A helical minibinder against a bacterial histidine triad nucleotide-binding protein

The binder covered a surface of this bacterial histidine triad nucleotide-binding protein made up of a short helix near the N terminus, several strands bearing histidines, and neighbouring loops. It lay against that surface with its first and third helices. All structures and shifts in binding described here were computed, not measured.

Target sequence: MSEKDCIFCKIIAGEFNTEFIVDEPEYVAFHDINPKAPVHALVVPKEHFASLNEINDPMLMGKLLEGVKKTAQKLGVGENFRTVVNTGKGAGQVVFHAHFHVLGGKVLP

Starting binder: GSSLWQEGAMDEARTVMATLLGLIKDPGKRKKVERLAREYLRRLARARDPDEAQALMNEFLREVFRIMAERASR

In silico complex, binder last:
């Protein structure tokens, strides 16, 4: 289910020895460990989908959004966070493995 | 001009690069990837269209994979 040249597939496969914030059967969450940056995490399906448009299972979509909420809660921003999903090159997607940005902290754009 | 894709690509690239740098434990490799990330962000800022932005990011990630595969022979 992985793409051999996909950075997120490699992270999910353990190639970076990542400590995941959340690790569920369908998705992982991980974050930037820079202590001076705003809270920023990614929620990423374990199965490789190139974009949101390739996810067709409503149950998986629900689990990913629950994952976003769970991740925001674990990072202490559950009361105020933004979720961003860039779908396609025309929206600025540059890594083609579907992922949900969770943004929070002192500054939100 | 300034557009949805251009703002999005810069934000996404910064996010992915920062996330990736936080995951690299080897300080030497992290420093190499940090320098690479700064160079590619400058090139992305000058990208003319979404295809060029995607190609630049793909090129960046290929270079990261090479750096991560380097032996610590020195």
């Amino acid at each position: 289910m992985s793409e051999k040249d996909c950075i997120f597939c490699k992270i999910i496969a353990g190639e970076f020895n990542t400590e995941f914030i959340v690790d569920e059967p369908e998705y992982v969450a991980f974050h930037d460990i820079n202590p001076k940056a705003p809270v920023h995490a990614l929620v990423v399906p374990k199965e490789h989908f190139a974009s949101l448009n390739e996810i067709n299972d409503p149950m998986l979509m629900g689990k990913l959004l629950e994952g976003v909420k769970k991740t925001a809660q674990k990072l202490g921003v559950g009361e105020n966070f933004r979720t961003v999903v860039n779908t396609g090159k025309g929206a600025g997607q540059v890594v083609f493995h579907a992922h949900f940005h969770v943004l929070g902290g002192k500054v939100l754009p | 001009g300034s557009s949805l894709w251009q703002e999005g690509a810069m934000d996404e690239a910064r996010t992915v690069m920062a996330t990736l740098l936080g995951l690299i434990k080897d300080p030497g490799k992290r420093k190499k990837v940090e320098r690479l990330a700064r160079e590619y962000l400058r090139r992305l800022a000058r990208a003319r269209d979404p295809d060029e932005a995607q190609a630049l990011m793909n090129e960046f990630l290929r270079e990261v994979f090479r750096i991560m595969a380097e032996r610590a022979s020195r």

Positions refer to the binder, while names such as H101 belong to the target unless marked otherwise. Each step was compared with the baseline, the best design up to that point.

1. The first change was E to R at position 12, in helix 1. The glutamate hydrogen-bonded to target N86, H99 and the backbone of V94 and V95, and rested against Q93 and V94. The variant was predicted to leave the binder far less able to bind. No reliable bound structure emerged. Backbone NH groups suit a carboxylate, and arginine, a longer, positive hydrogen-bond donor, probably could not substitute.

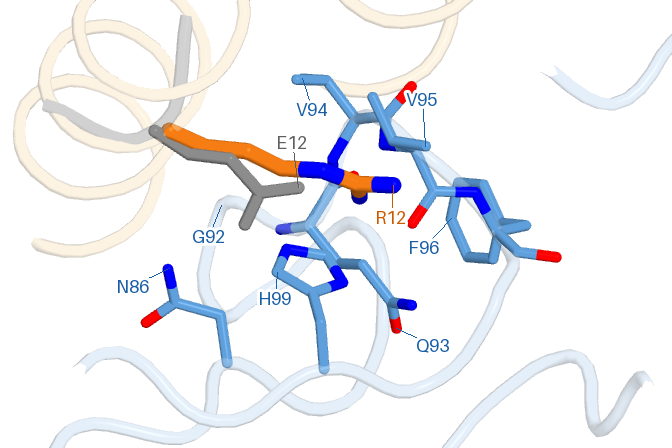
E to R at position 12, overlaid on the earlier pose near N86, V94, V95 and H99, with the old side chain gray, the new orange and target residues blue. Throughout, dashed lines are the polar contacts of just the one model drawn; the discussion ignores those that don't recur across predictions.

2. This step combined T to L at position 15 (helix 1) with F to Y at position 65 (helix 3). The threonine touched target H40 and H101; the phenylalanine touched D5, I7 and K10. Predicted target engagement improved greatly, and the pair became the baseline. Leucine additionally reached L103, while tyrosine lay against K10 and F16 and hydrogen-bonded to E15. Binder T19 also gained a hydrogen bond to H40. Fuller nonpolar packing plausibly helped, though neither change could be credited alone.

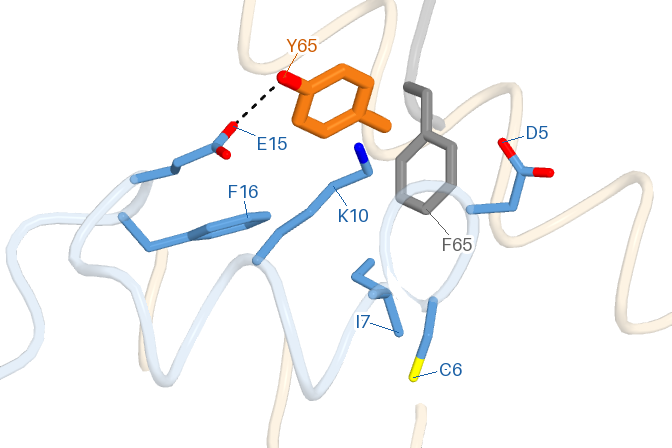
F to Y at position 65, with D5, I7, K10, E15 and F16.

3. Helix 3 received L to P at position 61 and M to K at position 68, where the original residues touched target I7 and F16, respectively. The modelled variant probably bound less strongly. Both contacts survived, and lysine added a hydrogen bond to the E15 backbone, but packing on F8, V95 and I7 was lost at other positions. Proline may have distorted the helix, although its effect was not isolated.

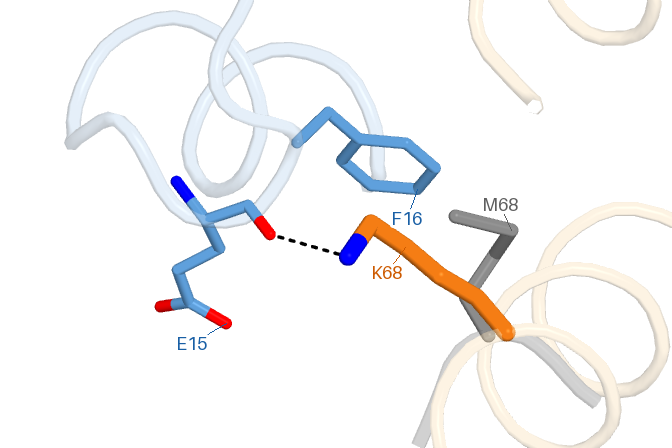
M to K at position 68, with E15 and F16.

4. G to H at position 22 replaced a helix 1 glycine that only grazed target I33. The binder was expected to be less able to bind. Histidine met D32 and I33 and hydrogen-bonded to the H31 backbone, but binder V64 lost I7 and binder Y65 lost F16. The added bulk may have nudged helix 3 out of place.

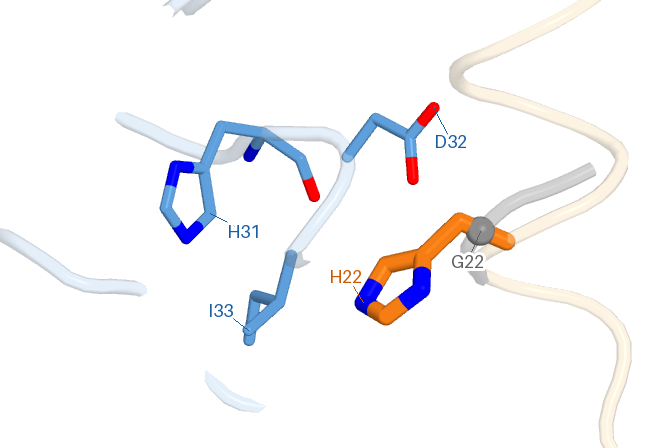
G to H at position 22, with H31, D32 and I33.

5. A to Y at position 9 accompanied E to L at position 12. The alanine sat against target G92, beside the glutamate's hydrogen bonds. Computed engagement fell sharply, with no dependable placement of the binder. Leucine could not make those bonds, and tyrosine may have crowded the loop.

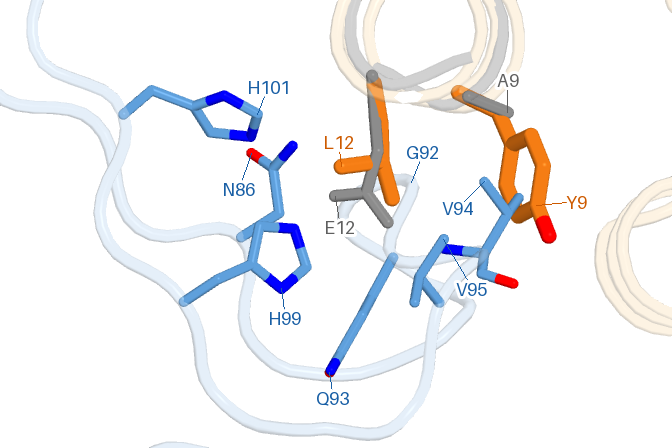
A to Y at position 9 and E to L at position 12, overlaid on the earlier pose near N86, G92 and V94.

6. E to I at position 12 was paired with G to D at position 22, altering the partner of target N86 and the glycine near I33. Binding was predicted to be much weaker. The complex could not be modelled with confidence, and either change might have been responsible.

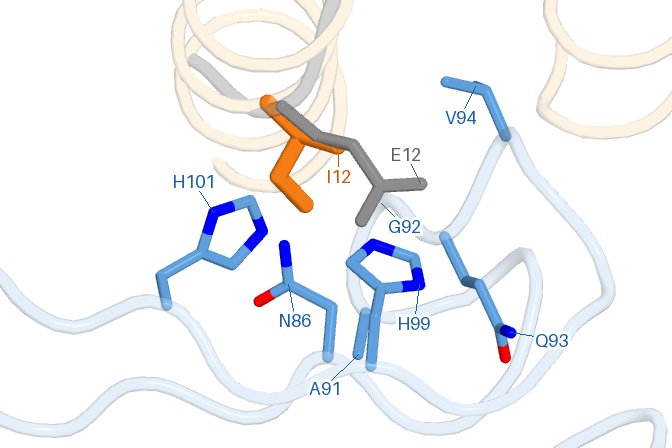
E to I at position 12, overlaid on the earlier pose near N86, V94 and H99.

7. E to I at position 12 was then made alone, again removing the bonds to target N86, V94 and V95. In the prediction, the binder was far less able to bind, and its placement was again uncertain. Isoleucine therefore sufficed without the aspartate, presumably because it left the pocket's polar groups unpartnered.

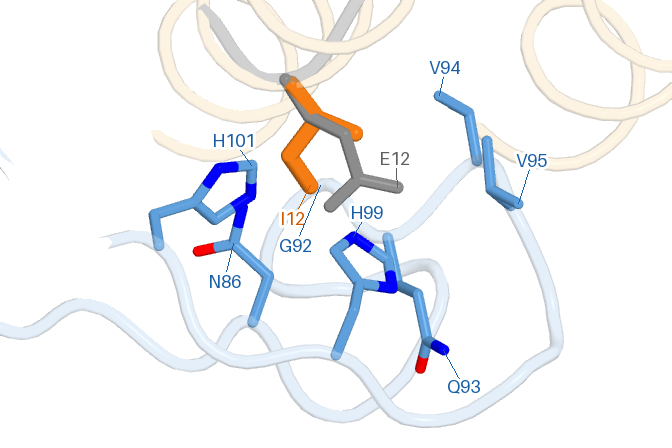
E to I at position 12, superimposed on the earlier pose beside N86, V94 and V95.

8. L to F at position 15 enlarged the residue lying on target H40, H101 and L103. Modelled engagement was reduced. Phenylalanine kept these neighbours, but binder T19 lost its hydrogen bond to H40, suggesting that the rigid ring fitted less comfortably than leucine.

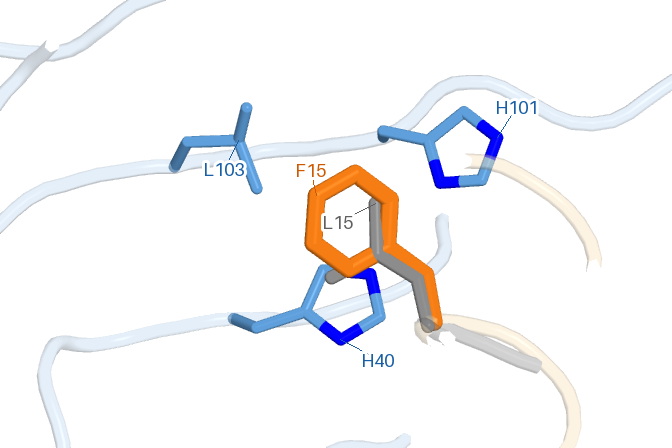
L to F at position 15, with H40, H101 and L103.

9. A to F at position 9 and E to N at position 12 altered the residues facing the target loop from G92 to V95. The predicted complex was much weaker. Phenylalanine touched G92 and V94. Asparagine kept the N86 bond but exchanged the V94 and V95 backbone bonds for one to G92, and binder L4 and W5 lost their packing. A shorter, neutral amide probably held the loop poorly, though the ring may have contributed.

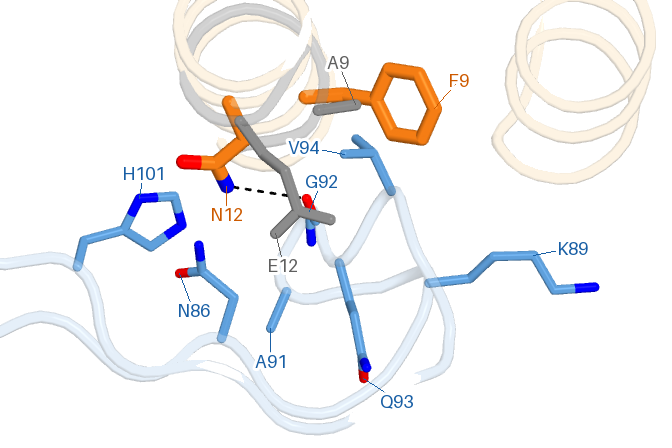
A to F at position 9 and E to N at position 12, with N86, G92 and V94.

10. E to M at position 12 put a nonpolar chain of similar length in place of the glutamate bonded to target N86, V94 and V95. This was computed to leave the binder far less able to bind. Methionine packed against V84, N86 and H101 without hydrogen bonds. Filling the space was apparently not enough.

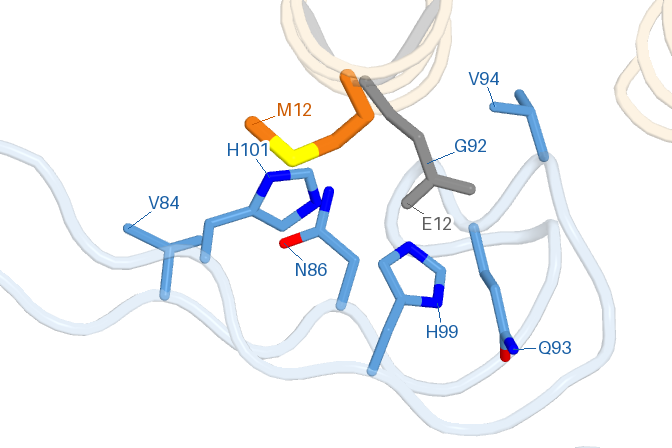
E to M at position 12, with V84, N86 and H101.

11. A to I at position 13 enlarged a helix 1 residue that just brushed target V94. Predicted engagement declined. Isoleucine made firmer contact with V94, but binder V16, M57 and V64 lost F8, V95 and I7, respectively. The branched side chain may have wedged the surfaces apart.

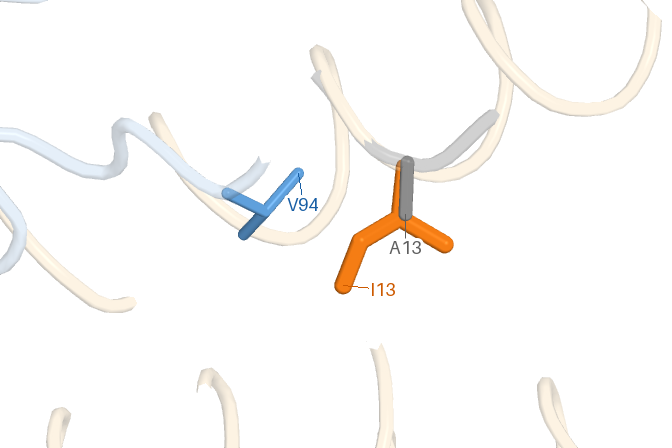
A to I at position 13, with V94.

12. L to Y at position 4 changed a residue early in helix 1 that rested on target A91. The variant was expected to bind about as strongly, and leucine was retained. Tyrosine made the same contact, so this peripheral site seemed to accept either side chain.

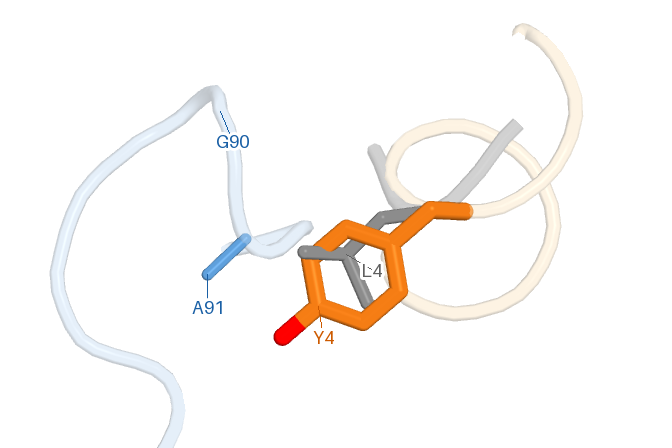
L to Y at position 4, with G90 and A91.

13. L to Y at position 23 came with Y to F at position 65. The leucine nestled among target I11, T18 and F30; the tyrosine touched K10 and F16 and bonded to E15. The pair was predicted to leave the binder far less able to bind, and gave no trustworthy complex. Because the starting design had accommodated phenylalanine at position 65, crowding at position 23 was the likelier, though unproven, cause.

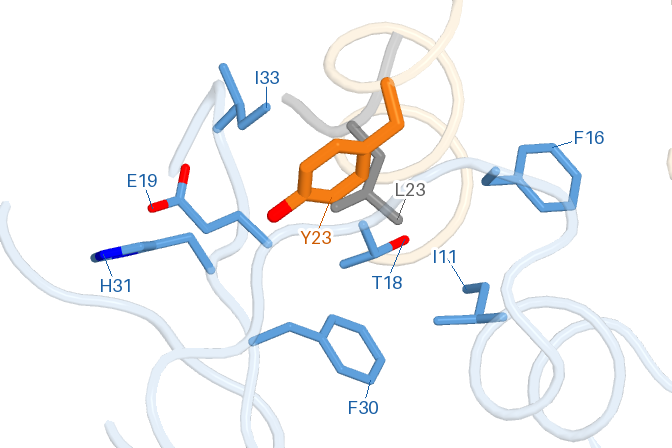
L to Y at position 23, with I11, T18 and F30.

14. E to P at position 12 replaced the partner of target N86, V94 and V95. Computed engagement dropped steeply, and the binding mode became uncertain. Proline lacked the carboxylate and may also have bent helix 1.

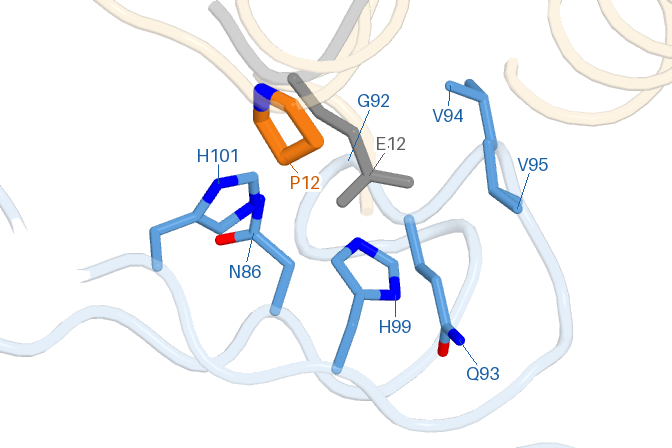
E to P at position 12, overlaid on the earlier pose near N86, V94 and V95.

15. M to H at position 68 changed the helix 3 residue resting on target F16. The modelled variant probably bound more strongly, and it became the baseline. Histidine kept F16 and hydrogen-bonded to the E15 backbone, while binder Y65 gained packing on E15. A polar ring seemed to suit both neighbours. Lysine had made similar contacts in step 3, where the accompanying proline may have masked any benefit.

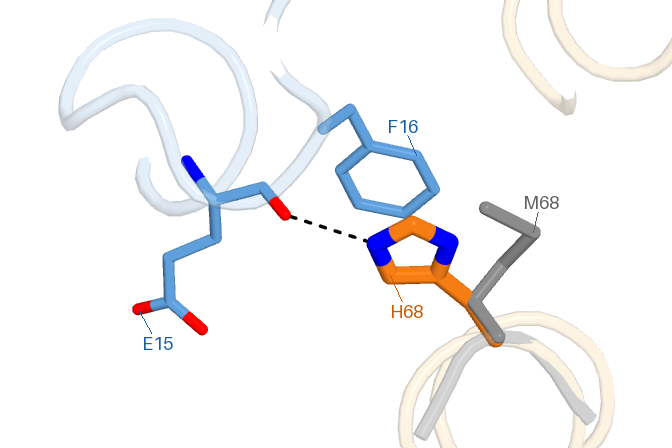
M to H at position 68, with E15 and F16.

16. Y to P at position 65 removed the ring that lay against target K10, E15 and F16 and bonded to E15. The binder was predicted to be about as able to bind, and tyrosine stayed. Proline touched I7, K10 and F16, and binder V64 gained F16, although binder M57 lost V95. The tyrosine's hydrogen bond thus appeared dispensable, hinting that leucine mattered more in step 2.

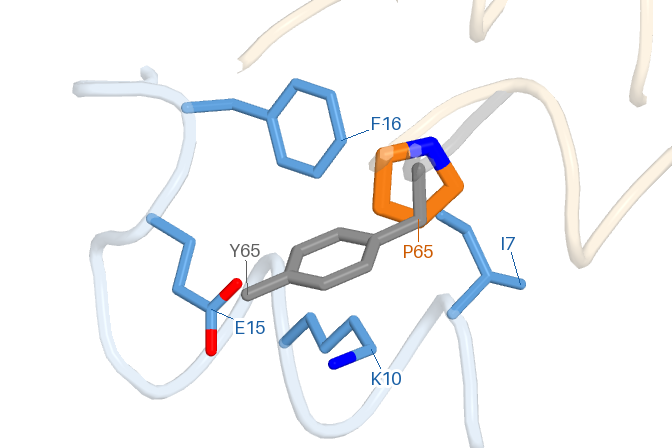
Y to P at position 65, with I7, K10, E15 and F16.

17. E to H at position 12 was combined with Y to W at position 65. The glutamate bonded to target N86, H99, V94 and V95, and the tyrosine to E15. Modelled engagement was greatly reduced. Histidine bonded to H99, H101 and the G92 and V94 backbone but missed N86 and V95; tryptophan kept its packing without the E15 bond. Given step 16, losing the carboxylate was the more plausible cause.

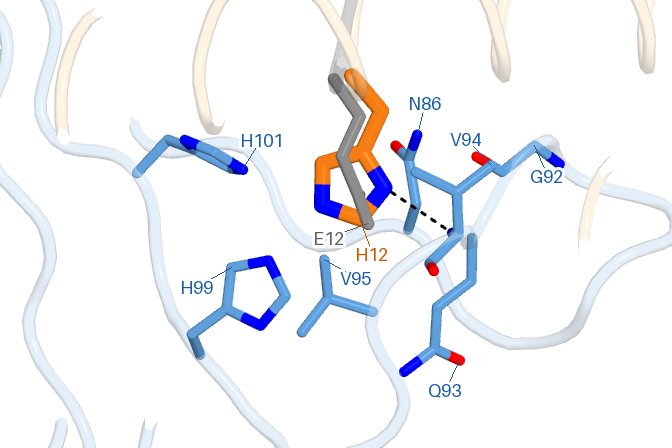
E to H at position 12, with N86, G92, V94, H99 and H101.

18. E to A at position 12 and A to E at position 18 removed the bonds around target N86 and replaced an alanine that skimmed D32. The variant was expected to bind less strongly. The new alanine scarcely reached the pocket, and the new glutamate brought like charge close to D32. The loss was milder than with other replacements at position 12, perhaps because a vacancy cost less than a mismatched side chain.

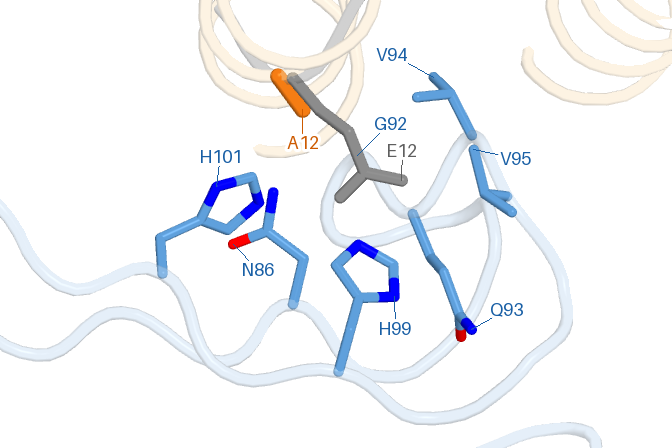
E to A at position 12, with N86, G92, V94 and H101.

19. L to V at position 15 accompanied D to E at position 51, in helix 3. The leucine covered target H40, H101 and L103, and the aspartate formed a salt bridge with K89. The binder was computed to be far less able to bind. Valine fell short of L103, the salt bridge disappeared, and binder T19 lost its H40 bond. Both changes plausibly contributed, but their shares were unresolved.

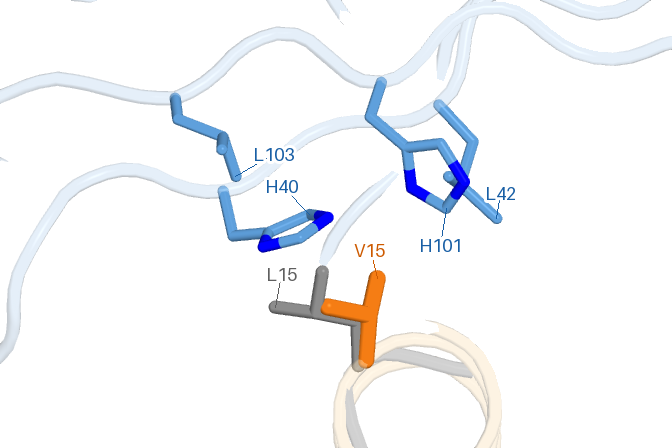
L to V at position 15, with H40, L42, H101 and L103.

The best design carried T to L at position 15, F to Y at position 65 and M to H at position 68. It was predicted to bind far better than the start, with a confidently modelled interface.

Final binder: GSSLWQEGAMDEARLVMATLLGLIKDPGKRKKVERLAREYLRRLARARDPDEAQALMNEFLREVYRIHAERASR

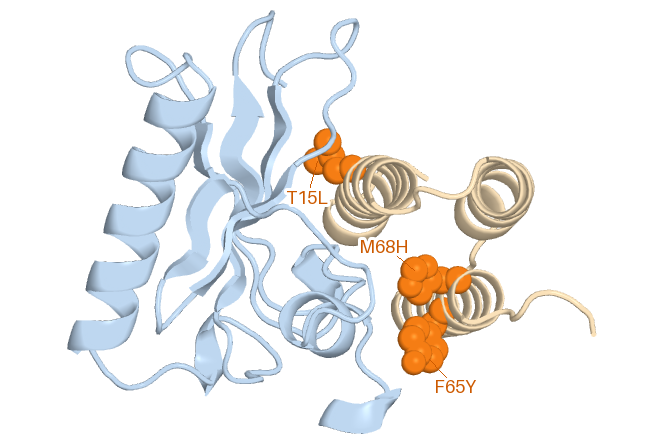
The whole final complex, with the target pale blue, the binder pale orange and side chains that differ from the start as orange spheres.

Above all, the predictions favored glutamate at position 12, bonded to target N86, H99 and the backbone of V94 and V95. They favored leucine at position 15, long enough to reach L103 and less bulky than phenylalanine, and histidine at position 68, against E15 and F16. Leucine at positions 23 and 61 and aspartate at position 51, opposite K89, were also retained, though none was tested alone. Positions 4 and 65 tolerated some variety. The predictions argued against replacing the glutamate, enlarging the small residues at positions 13 and 22 and, less certainly, placing acid beside D32. New local contacts often failed to pay when established ones were lost elsewhere.